# Side-chain substitutions in a minibinder against an OsmC-like protein

A phenylalanine in a loop of the OsmC-like protein from Priestia marked one end of the site examined here, which extended along a helix and a neighbouring β-strand. A 63-residue minibinder was varied against this surface, and each variant was compared with the best one so far, termed the working design. All structures and effects on binding came from computational prediction, and none was measured in a laboratory.

Target sequence: MCIFFLKKIFFRSLYEAASRDIREKRGEEMELLKSEGCFSTEKEYNRLYISGSNKRTFSPSELMIASIASCSGEVLLSTLERKGIVITDMKIETKEKRSTGLIKRLEHVHLHYLLRGTDLKEEEVKKVIQLSKKVCPMIQSVQGSIGITESFSIHK

Starting binder sequence: QRARWDVYIVSRKVDDDDGEIVWRLVVYFHAVGADDDDFLRFLNDDDNVVDDDDNVLAELKVR

The two are predicted to dock like this:
Amino acid sequence: MCIFFLKKIFFRSLYEAASRDIREKRGEEMELLKSEGCFSTEKEYNRLYISGSNKRTFSPSELMIASIASCSGEVLLSTLERKGIVITDMKIETKEKRSTGLIKRLEHVHLHYLLRGTDLKEEEVKKVIQLSKKVCPMIQSVQGSIGITESFSIHK
Amino acid sequence: QRARWDVYIVSRKVDDDDGEIVWRLVVYFHAVGADDDDFLRFLNDDDNVVDDDDNVLAELKVR
């Protein structure tokens, strides 16, 4: 729904020059451009759209949770692979809790891992999940601010 | 070579245990070359999903 520069391929106008003035670029890392109620940024193969008011895009809080969950999932899969444990699919369901009051900050995120693989043993998976939490960069980055808890189930 | 996973991120409205409708974010890792029928089953296998055209899907590749 938020389409960055939908009609840009034909013209550069003073309007678009002014739109570029609201963005800050530091050392070739990332540009965020605001257009049509959304901020967006582009990587080589994808464009990410972000809005707290546009229900057809991911919100800032959803991106924060996605960063936590995907980082934790990648670390878990990498650790399981290193131990020779075969996983074919993983699903991470998240539940969030917001603080009471006006600000509604992210207070807690629960990650539930649903794992499918070969000869998965609950005690071994549990230990790997506990280890993975301690070495996940995104979980460690929010330590002290957002509570993180984990659970899992093994599926055939 | 690294683990080869297709990563899918979905934001869905679901009916939580308290009867409230909330947004829940789900991340799915699907092994590249694995059977896509299992993945389609996963996408459809959530009894708590509220039918709503506001549901959002995005794809991230993991190298």

## W5Y/E59V

W5Y/E59V ranked better than the start and became the working design. The starting binder could not be placed reliably, but now Y5, in its first strand, lay against target L77 and hydrogen-bonded to the backbone of target I87. V59, in the third strand, only grazed target F5 and F58. The two contributions were not separated.

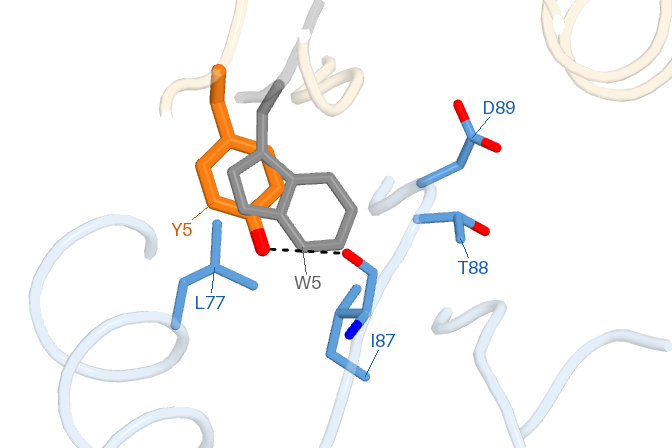
W5Y beside target L77, I87, T88 and D89, with the old side chain gray, the new one orange and target residues blue. Throughout, dashed lines are the polar contacts of just the one model drawn; some don't hold up in repeat predictions, and the text doesn't count them.

## R12A

Predicted affinity held roughly steady with R12A, which was not kept. This first-strand arginine had formed a salt bridge with target E93 while lying near the positive charge of target K91. Alanine removed both the attraction and the repulsion, which may have offset each other.

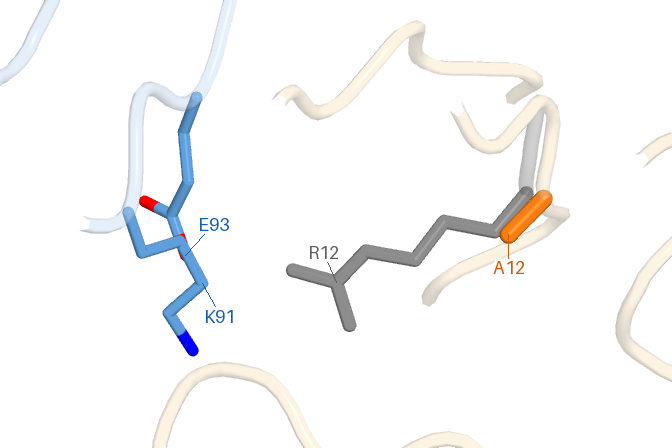
R12A near target K91 and E93.

## L60A

L60A scored level with the working design and was set aside. The third-strand leucine had rested on target N46, L48 and F58, whereas alanine reached only F58, suggesting that the other two contacts added little.

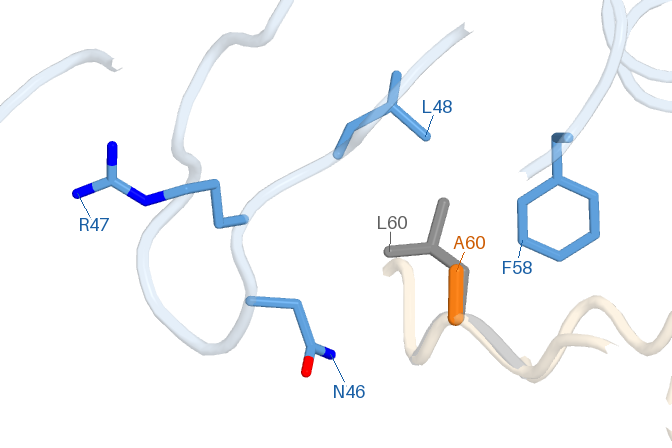
L60A with target N46, R47, L48 and F58.

## D16A/V50Y

D16A/V50Y left the modelled interaction about as strong as before and was not retained. Neither position 16, in the binder's first strand, nor position 50, in a loop, engaged the target consistently before or after substitution.

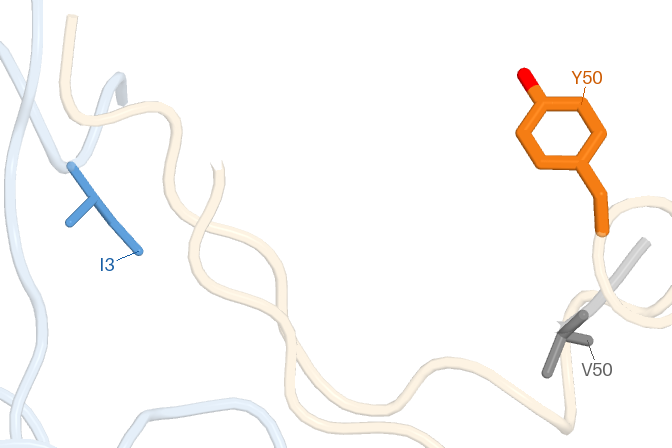
V50Y shown with target I3.

## R2N/V27Y

R2N/V27Y ranked far worse and was discarded. Binder loop residue R2 had leaned on target E81, while second-strand V27 had touched target S70 and paired its backbone with target I92. The variant had no dependable binding arrangement. Tyrosine may have been too large for the space between the target's helix and strand, although R2N could also have been responsible.

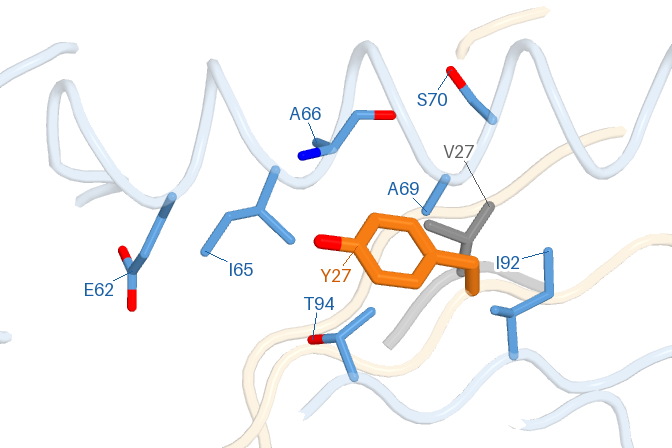
V27Y among target E62, I65, A66, A69, S70, I92 and T94.

## Y5L/H30W

Predicted affinity fell with Y5L/H30W, so the working design stood. Binder Y5 had engaged target L77 and I87, and second-strand H30 had hydrogen-bonded to target D89. Both polar contacts were put at risk, but the variant's placement was too uncertain to show what had happened to either.

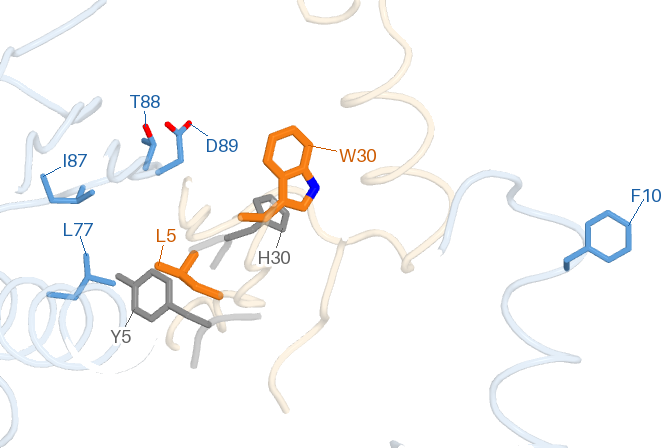
Y5L/H30W with target F10, L77, I87, T88 and D89.

## W23R

W23R scored far above the working design and replaced it. The second-strand tryptophan had made no lasting target contact. Arginine lay against target E62, formed a salt bridge with it and hydrogen-bonded to the backbone of target T57. Its long, positively charged side chain apparently suited this acidic, polar corner well enough to outweigh a shift that separated binder Y8, V27 and L40 from target F10, S70 and K7, respectively.

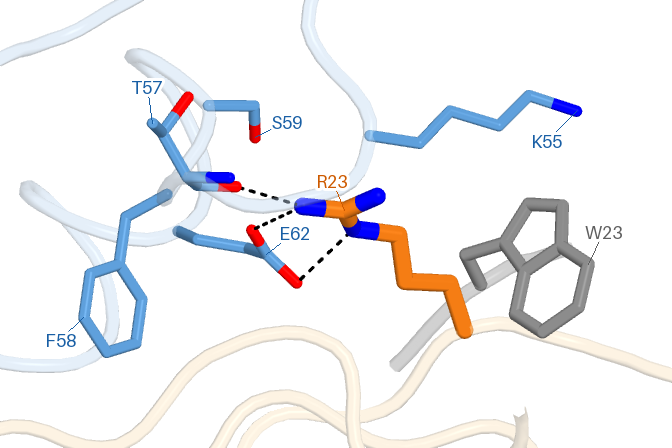
W23R beside target K55, T57, F58, S59 and E62.

## S11Y/D45H

The modelled interaction became much weaker with S11Y/D45H, which was dropped. Like serine, first-strand Y11 touched target F58 and hydrogen-bonded to E62, but it also pressed against that glutamate. Binder loop position 45 exchanged packing on target H155 for a glancing contact with K91. The binder moved, and its R23 lost both the salt bridge and the hydrogen bond. Crowding by tyrosine was a plausible cause, though D45H was not excluded.

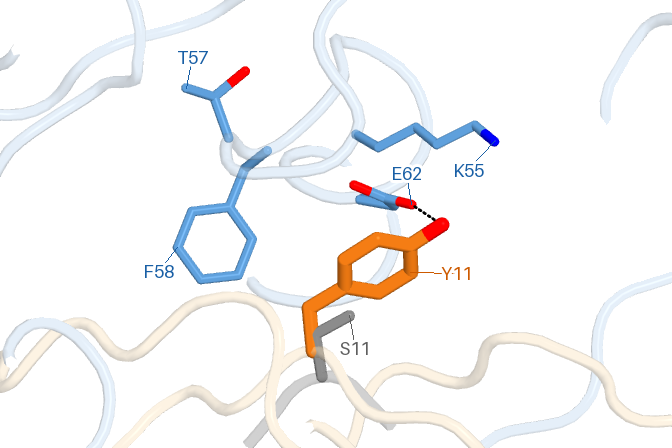
S11Y with target K55, T57, F58 and E62.

## D52S

D52S made no appreciable difference to the ranking and was not adopted. Neither side chain at this binder loop position held a contact with the target. A new hydrogen bond from the backbone of binder K61 to target N46 brought no evident benefit.

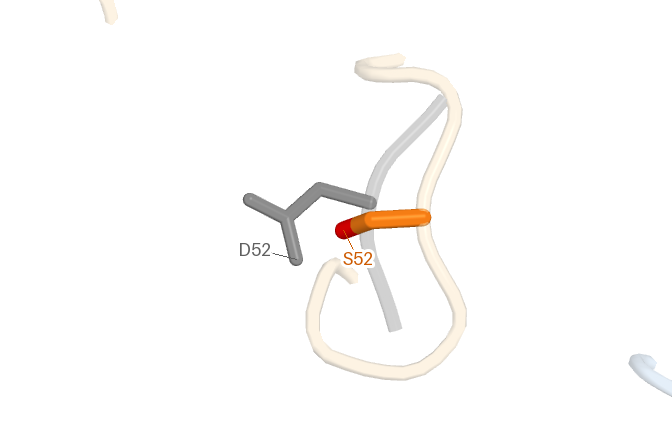
D52S, with the old binder superimposed on the new pose and no target residue near enough to draw.

## D53K

The charge reversal D53K ranked about the same, and aspartate was kept. This binder loop position brushed target S13 before and target R12 afterwards, and was probably too peripheral for its charge to matter. Elsewhere, binder R12 no longer lay close to target K91.

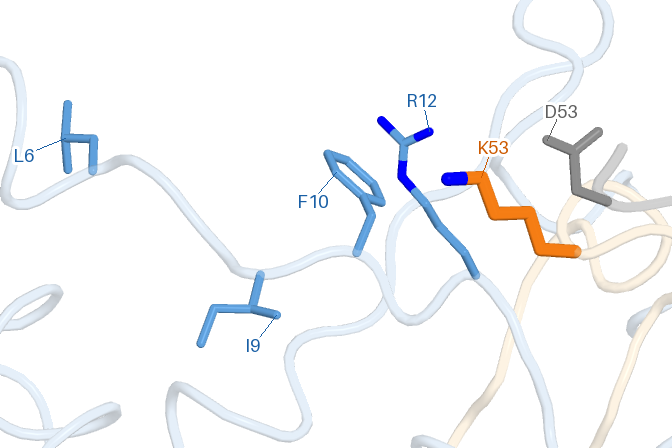
D53K near target L6, I9, F10 and R12.

## Y5L/S11I/V26Y/A58T

Y5L/S11I/V26Y/A58T was predicted to diminish binding and was rejected. Binder L5 still touched target L77, and I11 lay against target F58 and E62, but neither side chain could make its predecessor's hydrogen bond. Second-strand Y26 added a hydrogen bond to target E93, and third-strand T58 bonded to the backbone of target R56 and T57. As the binder shifted, it gained salt bridges, but its L25, F29 and A31 lost packing contacts. The losses seemingly outweighed the gains, though no single substitution could be blamed.

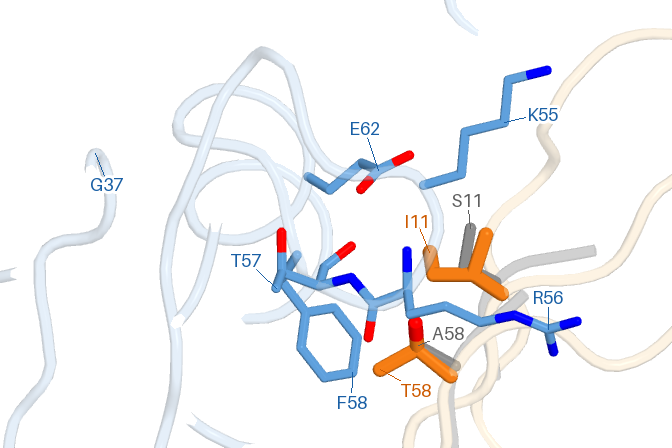
A58T and S11I with target G37, K55, R56, T57, F58 and E62.

## F42M

Predicted affinity rose with F42M, which was carried forward. The phenylalanine, in the binder's helix, had covered target D89, M90, K91, L114, R116 and H155, whereas methionine scarcely reached K91. These local contacts did not explain the gain. The accompanying shift drew binder R12 away from the like charge of target K91, but also broke a hydrogen bond between the backbone of binder D38 and target R116.

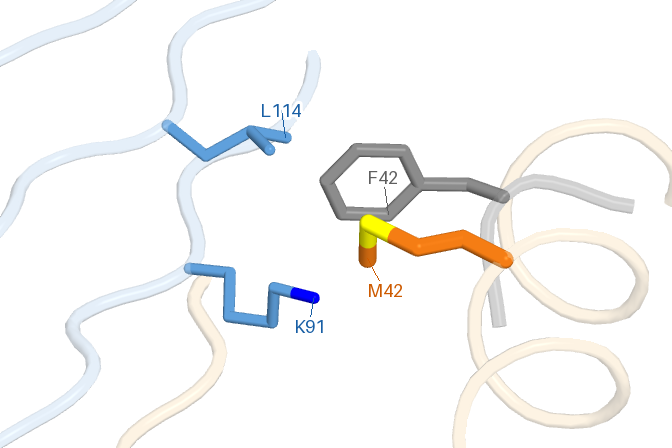
F42M near target K91 and L114, with the old binder superimposed on the new pose.

## Y5F

Y5F scored below the working design, so tyrosine stayed. Phenylalanine preserved the packing against target L77 but lacked the hydroxyl that had bonded to the backbone of target I87. Because only that group was removed, the result pointed to a useful hydrogen bond. Contacts gained by binder D38 and M42 in the shifted complex did not compensate.

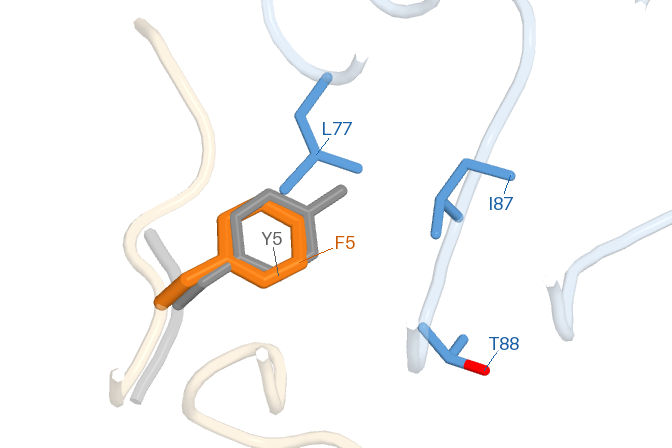
Y5F beside target L77, I87 and T88.

## A58S/L60Q

With A58S/L60Q the modelled interaction weakened, and neither substitution was kept. Binder S58 retained alanine's contacts with target T57 and F58 and added hydrogen bonds to the backbone of R56 and T57, while binder Q60 still rested on F58. The binder also shifted. Stripping water from polar groups beside an aromatic ring may have cost more than the new bonds returned.

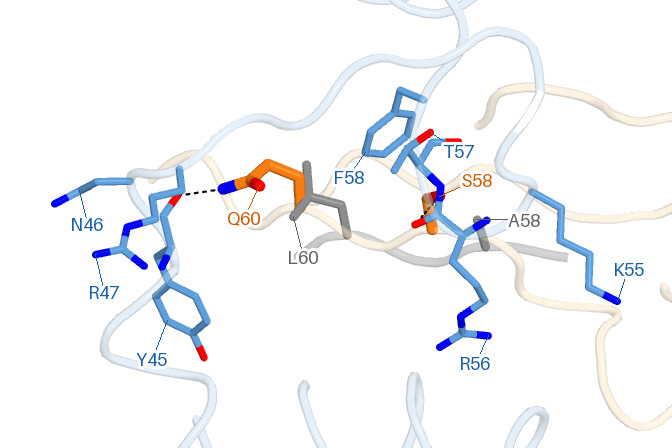
A58S/L60Q with target Y45, N46, R47, K55, R56, T57 and F58.

## V26F

V26F alone left predicted affinity essentially unchanged and was not taken up. Valine had touched target K91, and the larger ring spanned both K91 and E93. In the shifted complex, binder R24 gained a salt bridge with target E93 while binder D17 lost one with target K95, so the changes may have balanced.

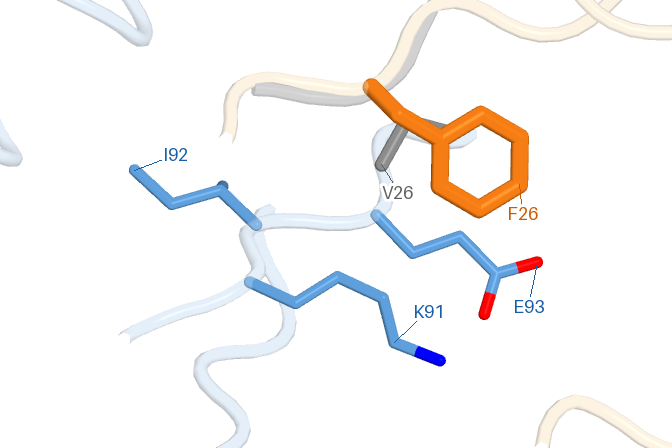
V26F next to target K91, I92 and E93.

## S11V/D15R/V26F/L43M

S11V/D15R/V26F/L43M was predicted to boost binding and became the working design. Binder V11 gave up serine's hydrogen bond but nestled against target F58 and E62. In the binder's helix, M43 reached target F10, where leucine had made no stable contact. First-strand R15, like the aspartate before it, had no regular partner. Binder F26 again spanned target K91 and E93, with the same exchange of salt bridges. Since V26F alone had been neutral, the gain probably required at least one of the other substitutions.

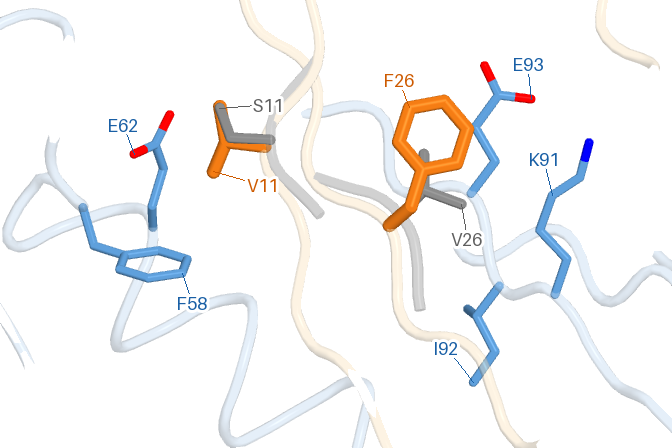
S11V and V26F with target F58, E62, K91, I92 and E93.

## W5Y/S11V/D15R/W23R/V26F/F42M/L43M/E59V

The best design overall carried these eight substitutions, ranked far better than the start and had a confidently predicted interface.

Final binder sequence: QRARYDVYIVVRKVRDDDGEIVRRLFVYFHAVGADDDDFLRMMNDDDNVVDDDDNVLAVLKVR

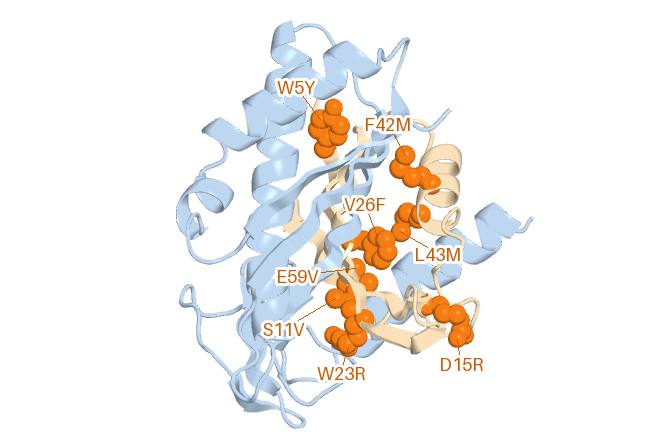
The whole final complex, with the target pale blue, the binder pale orange and side chains that differ from the start as orange spheres.

The predictions favored a binder that extended the target's β-sheet, with the backbones of binder L25, V27, F29 and A31 paired to target T94, I92, M90 and T88. The hydrophobic side chains of the first three lay against the adjacent target helix. Single substitutions supported a polar anchor at each end of this pairing: arginine at binder position 23, for target E62 and the nearby loop backbone, and tyrosine at position 5, with its ring on target L77 and its hydroxyl at the I87 backbone. Methionine was preferred to phenylalanine at position 42, and in the final complex it covered the same target patch that phenylalanine had.

Around target F58, the favored design used modest nonpolar side chains, namely V11, A58 and L60, although alanine sufficed at position 60. Substitutions at binder loop positions 50, 52 and 53 offered little. The clearest change to avoid was loss of the Y5 hydroxyl. On the weaker evidence of combined substitutions, the predictions also disfavored tyrosine at positions 11 and 27 and polar side chains at position 58, even when these added hydrogen bonds.